An antibody binding this site on the prophage antirepressor-like protein of Rhizobium faces two chemical tasks. It must cover hydrophobic side chains spread across strands and helices, and it must supply hydrogen-bond partners for the polar groups that lose water along with them.

Target sequence: MNFPRINTMTTEMHTGDVQRLRFVVLNGSAAYFLAKDVGSLIGLRADDDGDYRSVLEQFGISFFDAVVSDQSGPIGSHALITEQDYKRLIAEAIKRLAVA

Starting antibody Fv: VH: QVQLVQSGAEVKKPGASVKVSCKASGYTFTDYAIHWVRQAPGQGLEWMGTIVPELNLKNYAQKFQGRVSMTRDTSTSTVYMELSSLRYEDTAVYYCARASRSLEFSLADLLSSPLDYWGQGTLVTVSS VL: QSVLTQPASVSGSPGQSITISCTGTSSDVGDDNYVSWYQQHPGKAPKLMIYEVSKRPSGVSSRFSGSKSGNTASLTISGLQAEDEADYYCFSFLNFTQAVFGGGTKLTVL

Computed backbone of the complex, before any changes:
């Protein structure tokens, strides 16, 4: 069983701290981002378990769970969001100045 | 017409940092990734990393992790590459180059696309 | 060192065809197989000649062609001309966030 392989990029918010953003590519072309990385990047508040699902649902985000892998093998099930929803969340964060 | 214009040659001492600029024109700057590639005298091309300006996303070659920083200024359509803790072997020509596909297609297509336009190169010399 | 192996040099006479190879040694090269080729004349920036293994950008002569078989990509230049004398590099994406150049091949036109 081959699980989708993580690709990692980094970013710097206004603080200069490096944050990671993990994504997988499915069906050869579609990128899906780990919801927890996106939530953390744009300053959303996770619940007590570190989960961003409930807050992301308030933005109308749909997501699904999938097992993903890195070079060491499977790293568990993670909530994924579409590239379109990622772009929308980033645009909303900029407008609200939560990140700037 | 797409153009990438880089800052001028620099001479630095070991241990210093250098910041090279790459100003883009002729296209929608934020939609395309910029790669940095260097070439030491008499040597081949060496990929250093990628920046996606719209999303401020980057990835660095493992060799340069911890020493390289890529940033952008969208108001001037300029990307920057900063290399710190310079050594003699960092003497090279540094190129910026544009990925041929934009975010309009997809991030995956952008990140796997070839380098269609190149800057003129910036010589960085590290000497005492 | 480079993951992609190219011969250090190749040579040919005007009018001949030559082939430059680019062989991957990485286990990750197999499925993510977009290879591009760059020509570099002395003192100049590289120029994209071939992308997606075999496609040519607008303005690149049809004398340049590309192919791939297994883990080896090939650049073929037919009807060799003096101005083809340059360094040639293959470039491959190991995944969506990592890329590598081959070591480069010096083409001499005799």
């Amino acid at each position: 069983m081959n699980f989708p392989r993580i690709n990692t990029m980094t970013t710097e918010m206004h603080t200069g701290d490096v944050q990671r953003l993990r994504f997988v590519v499915l069906n050869g072309s579609a990128a899906y981002f780990l919801a927890k990385d996106v939530g953390s990047l744009i300053g959303l508040r996770a619940d007590d378990d570190g989960d961003y699902r409930s807050v992301l649902e308030q933005f109308g985000i749909s997501f699904f769970d999938a097992v993903v892998s890195d070079q060491s093998g499977p790293i568990g099930s993670h909530a994924l969001i579409t590239e379109q929803d990622y772009k929308r969340l980033i645009a909303e964060a900029i407008k609200r100045l939560a990140v700037a | 017409q797409v153009q990438l214009v880089q800052s001028g040659a620099e001479v630095k001492k070991p241990g210093a940092s250098v910041k090279v600029s790459c100003k883009a024109s002729g296209y929608t700057f934020t939609d395309y990734a910029i790669h940095w590639v260097r070439q030491a005298p008499g040597q081949g091309l060496e990929w250093m990393g990628t920046i996606v300006p719209e999303l401020n996303l980057k990835n660095y070659a493992q060799k340069f992790q911890g020493r390289v920083s890529m940033t952008r200024d969208t108001s001037t359509s300029t990307v920057y590459m900063e290399l710190s803790s310079l050594r003699y072997e960092d003497t090279a020509v540094y190129y910026c180059a544009r990925a041929s596909r934009s975010l309009e297609f997809s991030l995956a297509d952008l990140l796997s696309s070839p380098l269609d336009y190149w800057g003129q190169g910036t010589l960085v010399t590290v000497s005492s | 060192q480079s993951v992609l192996t190219q011969p250090a040099s190749v040579s040919g006479s005007p009018g001949q065809s030559i082939t430059i190879s680019c062989t991957g040694t990485s286990s990750d090269v197999g499925d993510d197989n977009y290879v591009s080729w760059y020509q570099q004349h002395p003192g100049k920036a590289p120029k994209l000649m071939i992308y997606e293994v075999s496609k040519r950008p607008s303005g690149v002569s049809s004398r340049f062609s590309g192919s791939k078989s297994g883990n080896t990509a090939s650049l073929t230049i037919s009807g060799l001309q003096a101005e083809d004398e340059a360094d040639y590099y293959c470039f491959s994406f190991l995944n969506f966030t990592q890329a590598v150049f081959g070591g480069g091949t010096k083409l001499t036109v005799l």

Residues are numbered sequentially along each chain, not by an antibody scheme, and antibody positions are marked heavy or light. All structures and changes in binding described here were predictions, not measurements.

In the starting model, heavy Asn56 and Lys58 of CDR-H2 hydrogen-bonded along the target from Thr10 to Glu12. Heavy Leu57 and Leu111, with light Phe96 and Thr97, covered a patch built around target Met9, Leu21, Phe23 and Val25.

The first variant, light D28F in CDR-L1, performed about as well as the starting design in silico. Neither aspartate nor phenylalanine made steady contact with the target, so the new ring apparently had nothing to cover. The mutation was not kept.

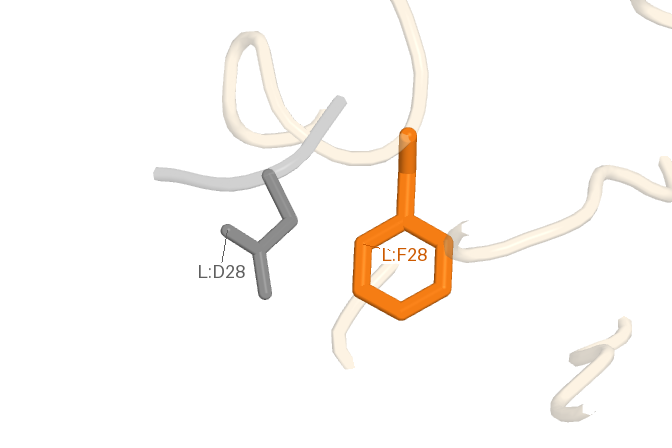
Light D28F is shown with the old antibody laid onto the new pose, the old side chain gray and the new one orange; target residues, blue in the close-ups, are too distant to be drawn here. Throughout, dashed lines are the polar contacts of just the one model drawn; the text follows the consensus of the predictions, so the two can differ.

Heavy N56E, in CDR-H2, outperformed the starting design by a wide margin in silico and became the running best. Glutamate kept the backbone hydrogen bond to target Thr11 but lost asparagine's bond to the Glu12 backbone. Heavy Leu55 moved from target Tyr86 to Ile90 and gained a backbone bond to Thr11, while heavy Phe105 gained one to target Lys87. Heavy Asn59 and Ala108 lost their packing on target Met9 and Val25, respectively. The benefit may have come from the loops settling differently, since the carboxylate found no partner of its own.

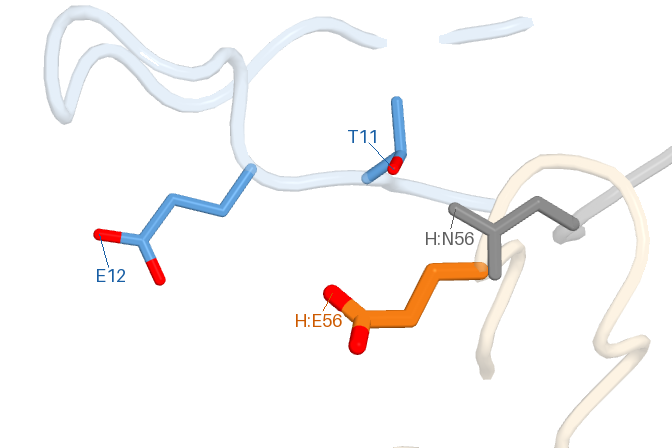
Heavy N56E is shown beside target Thr11 and Glu12.

Heavy S106V combined with light N95R greatly underperformed the running best in silico. The serine, in CDR-H3, had only grazed target Ser29, Glu83 and Lys87, and the asparagine, in CDR-L3, had brushed target Asn7. The variant could not be placed reliably on the target, leaving the cause unclear.

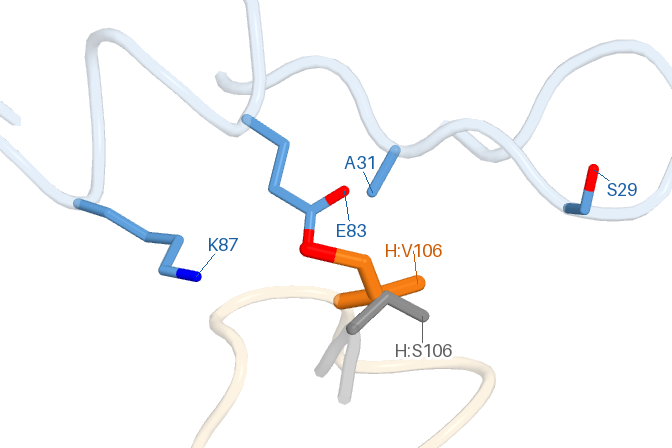
Heavy S106V appears with target Ser29, Ala31, Glu83 and Lys87.

Next came heavy F105W with heavy S106R, a CDR-H3 pair that underperformed in silico. Tryptophan preserved the backbone bond to target Lys87, and arginine turned serine's glancing contact with target Ser29 into a hydrogen bond. The contacts did not explain the decline, but they showed that an added bond need not improve a design.

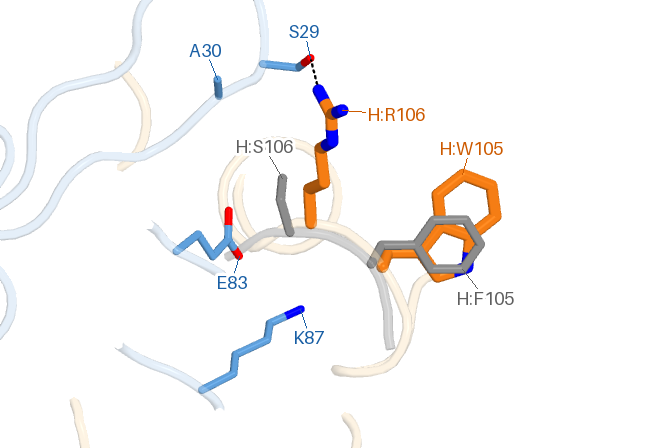
Heavy F105W and S106R are drawn with target Ser29, Ala30, Glu83 and Lys87.

A variant carrying heavy L55Y and light F96R underperformed severely in silico. The antibody shifted, and heavy Tyr55 lay against target Pro4 and Leu26 instead of Thr11 and Ile90. Light Phe96 had covered target Asn7, Phe23 and Val25, whereas arginine bonded to target Gly60 and Ser62 and formed a salt bridge with Asp85, near the like charge of Arg88. Heavy Leu107 also left target Phe23. A charge was probably a poor substitute for a ring on this largely nonpolar patch, although neither mutation was tested alone.

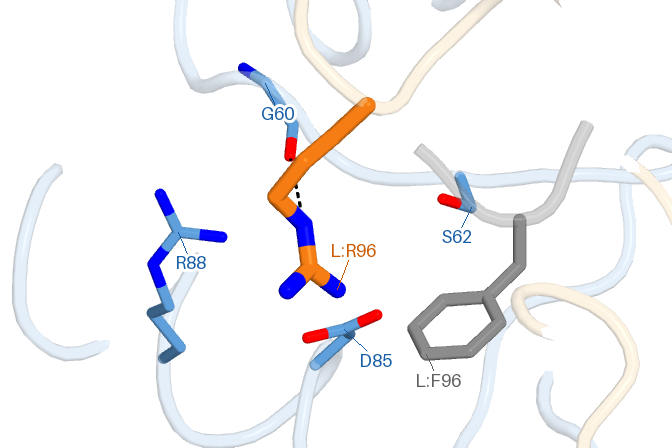
Light F96R is shown with target Gly60, Ser62, Asp85 and Arg88, the old antibody laid onto the new pose.

With heavy F105Y and light T97V, the antibody outperformed the running best in silico, and both mutations were carried forward. Tyrosine retained the backbone bond to target Lys87. Light Thr97 had by then been resting only on target Phe23, whereas valine also reached Asn7 and Met9. Heavy Asn59 gained a bond to the target Thr8 backbone and packing on Met9, and heavy Ser106 bonded to target Glu83. Valine has a methyl in place of threonine's hydroxyl, which plausibly suited the greasy Met9 and Phe23, but the credit belonged to the pair.

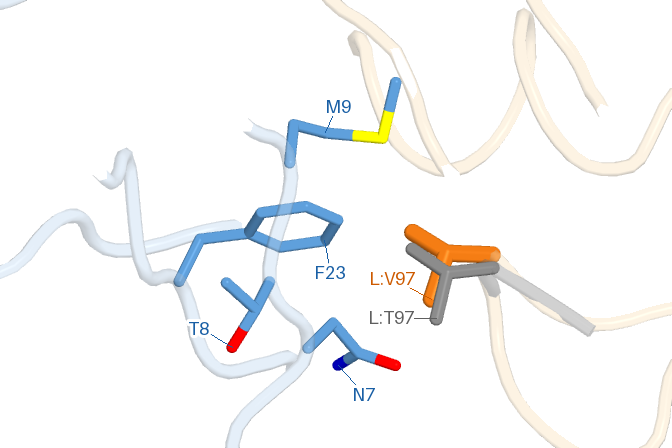
Light T97V is seen alongside target Asn7, Thr8, Met9 and Phe23.

Heavy E104W, in CDR-H3, underperformed the new running best by a large margin in silico. Both glutamate and tryptophan merely skimmed target Lys87, so the contacts offered little explanation. A loose attraction to the lysine may have been lost, or the loop may have accommodated the bulky ring poorly.

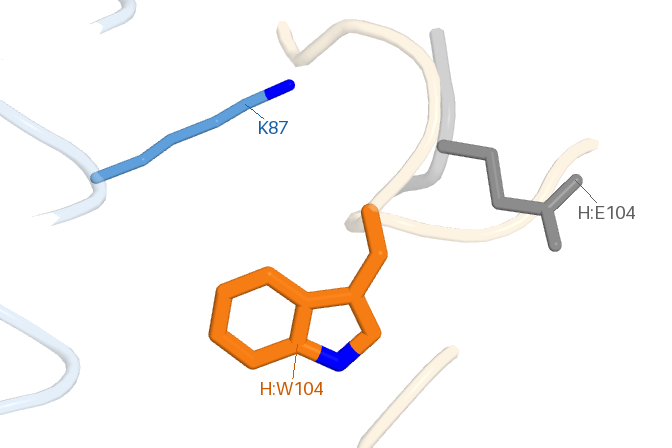
Heavy E104W is drawn with target Lys87.

Heavy E54L, in CDR-H2, left performance essentially unchanged in silico and was set aside. Leucine lay against target Ile94 just as glutamate had, and heavy Ser106 lost its bond to target Glu83. Making this contact more hydrophobic brought no evident reward.

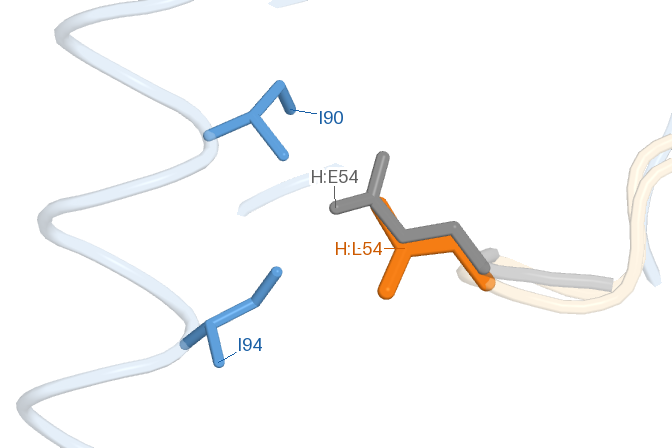
Heavy E54L appears beside target Ile90 and Ile94.

Heavy L55Y and light F96R were then applied to the updated running best, and greatly underperformed it in silico. This time tyrosine kept leucine's contacts with target Thr11 and Ile90, while arginine stayed on target Asn7 and Val25 and bonded to the Gly28 backbone. Yet the pose shifted, light Arg96 lacked the backbone bond to Asn7, and both it and heavy Leu107 missed target Phe23. Losing contact with that ring was common to both attempts, making it a plausible cause.

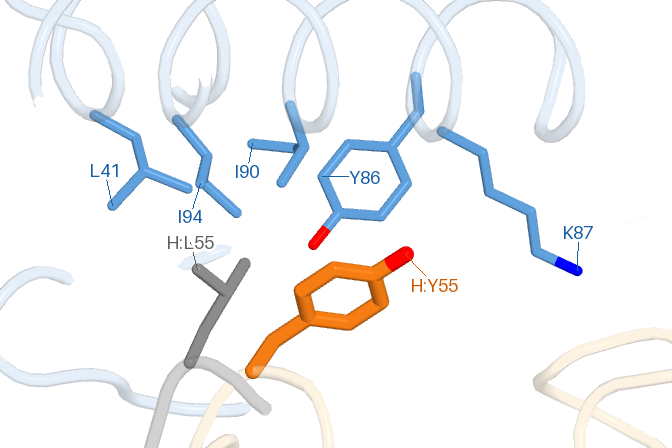
Heavy L55Y is shown with target Leu41, Tyr86, Lys87, Ile90 and Ile94.

The combination of heavy V52G and light F96G also underperformed badly in silico. The CDR-H2 valine had made only faint contact with target Met9, but the phenylalanine had covered target Asn7, Phe23 and Val25. No trustworthy model of the complex emerged. Glycine removes packing surface and loosens the backbone, and either effect could have mattered.

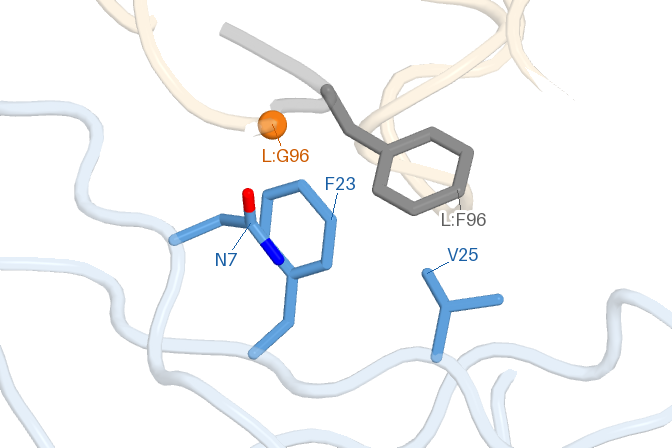
Light F96G is drawn with target Asn7, Phe23 and Val25, the variant laid onto the earlier design's pose.

Pairing heavy E54L with light F96Y gave a variant that outperformed the running best in silico and replaced it. Tyrosine preserved the packing on target Asn7, Phe23 and Val25 and the backbone bond to Asn7. Heavy Leu54 had no lasting contact with target Ile94, and the bond from heavy Ser106 to target Glu83 disappeared. Because E54L alone had been neutral on the same background, tyrosine was the likelier source of the gain, though no new contact revealed a role for its hydroxyl.

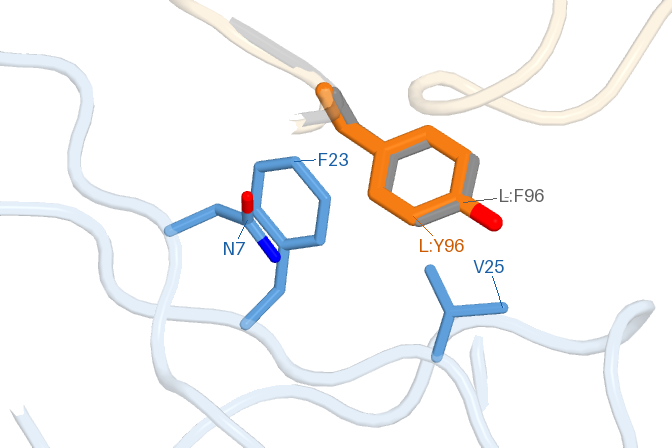
Light F96Y is seen beside target Asn7, Phe23 and Val25.

Heavy S102N roughly matched the running best in silico and was not adopted. Neither small polar side chain engaged the target steadily from this CDR-H3 position, which probably explains the indifference.

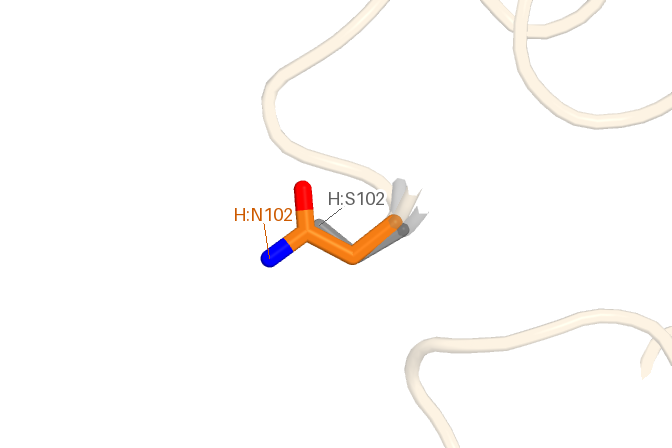
Heavy S102N is shown with no target residue near enough to be drawn.

Together, heavy L55F and heavy E56N underperformed sharply in silico. Phenylalanine spread over target Tyr86, Lys87 and Ile90 but lost the backbone bond to Thr11, while asparagine kept its own. Heavy Ala108 gained packing on target Val25, but heavy Leu57 left target Thr11, and heavy Asn59 and Tyr105 lost their bonds to target Thr8 and Lys87. Broader packing on the helix thus came with a sparser hydrogen-bond network.

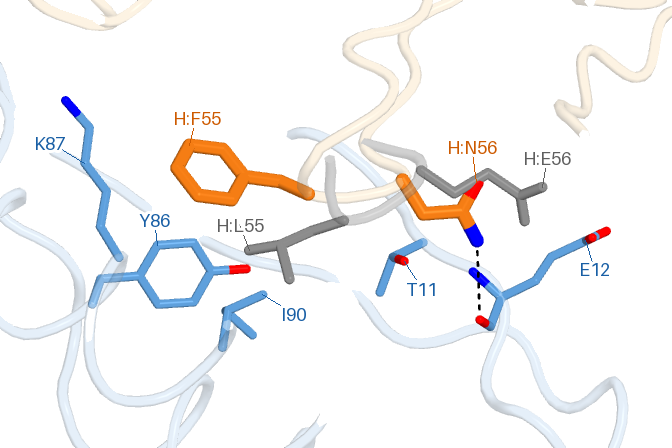
Heavy L55F and E56N appear with target Thr11, Glu12, Tyr86, Lys87 and Ile90, the old antibody laid onto the new pose.

Heavy E56N alone likewise greatly underperformed in silico. Asparagine regained its bond to the target Glu12 backbone and kept the one to Thr11, but heavy Asn59 lost its bond to target Thr8. This reversal supported a preference for glutamate, perhaps through the seating of CDR-H2. It also meant that the preceding decline could not be pinned on heavy L55F.

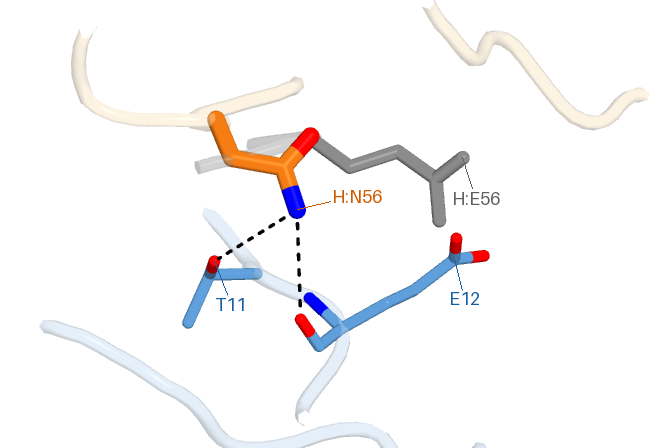
Heavy E56N is drawn alongside target Thr11 and Glu12.

Heavy L103K made no appreciable difference in silico, so leucine stayed. Both residues bonded to target Lys87 through the CDR-H3 backbone, an interaction that presumably depended little on the side chain.

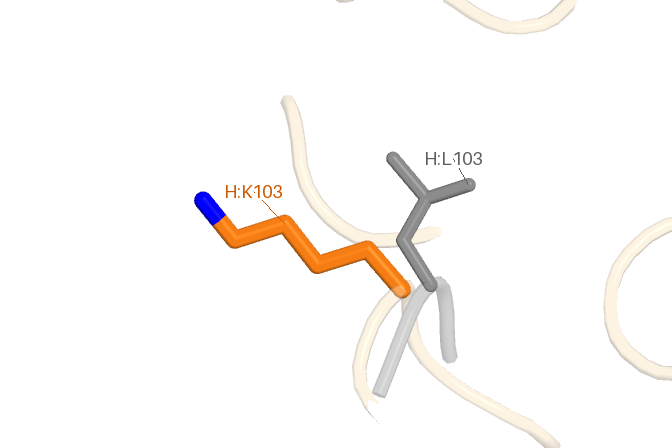
Heavy L103K is seen in close-up, with no target residue within drawing range.

Light V97L underperformed the running best by a wide margin in silico. Valine had touched target Asn7, Met9 and Phe23, but leucine retained only Asn7. Heavy Lys58 lost a backbone bond to target Thr10, and heavy Asn59 lost its hold on target Thr8 and Met9. The longer, differently branched side chain probably fitted poorly and disturbed CDR-H2 as well.

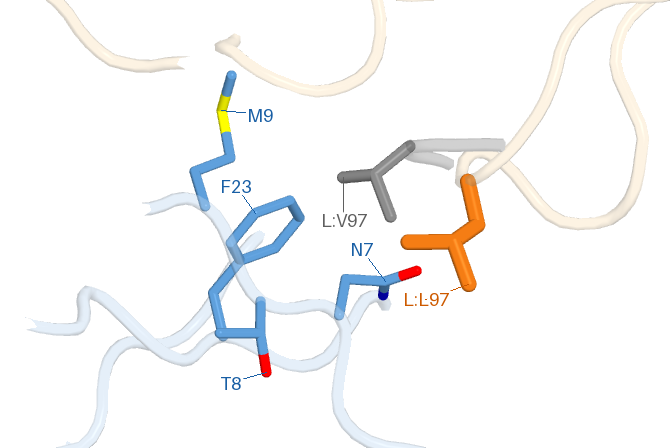
Light V97L is shown with target Asn7, Thr8, Met9 and Phe23.

The best design overall carried heavy E54L, N56E and F105Y with light F96Y and T97V. It far outperformed the starting antibody in silico, and its interface was modelled with confidence.

Final antibody Fv: VH: QVQLVQSGAEVKKPGASVKVSCKASGYTFTDYAIHWVRQAPGQGLEWMGTIVPLLELKNYAQKFQGRVSMTRDTSTSTVYMELSSLRYEDTAVYYCARASRSLEYSLADLLSSPLDYWGQGTLVTVSS VL: QSVLTQPASVSGSPGQSITISCTGTSSDVGDDNYVSWYQQHPGKAPKLMIYEVSKRPSGVSSRFSGSKSGNTASLTISGLQAEDEADYYCFSFLNYVQAVFGGGTKLTVL

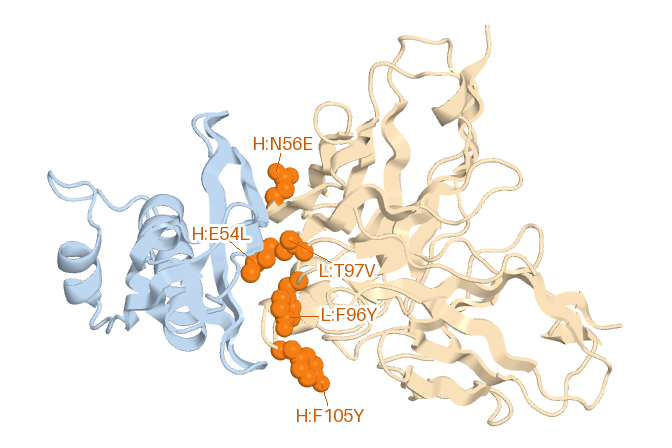
The whole final complex is shown with the target pale blue, the antibody pale orange and the side chains that differ from the start as orange spheres.

For this target, the predictions favored a binder whose heavy residues 55 to 59 hydrogen-bond along target Thr8, Thr10 and Thr11, with glutamate rather than asparagine at heavy 56. Heavy Leu57, Leu107 and Leu111, which were never varied, supplied hydrophobic cover for target Met9, Leu21, Phe23 and Phe33. On the helical side, heavy Leu55 met target Ile90, and the CDR-H3 backbone held target Glu83 and Lys87. Around target Phe23, the models favored an aromatic ring at light 96, preferably tyrosine, and a compact side chain at light 97, where valine did well in combination with heavy Tyr105.

The predictions argued against leucine at light 97, tryptophan in place of heavy Glu104, and the combinations that put arginine or glycine at light 96 or enlarged heavy Ser106. Above all, they favored keeping target Phe23 covered without disturbing the hydrogen bonds along the neighbouring strand.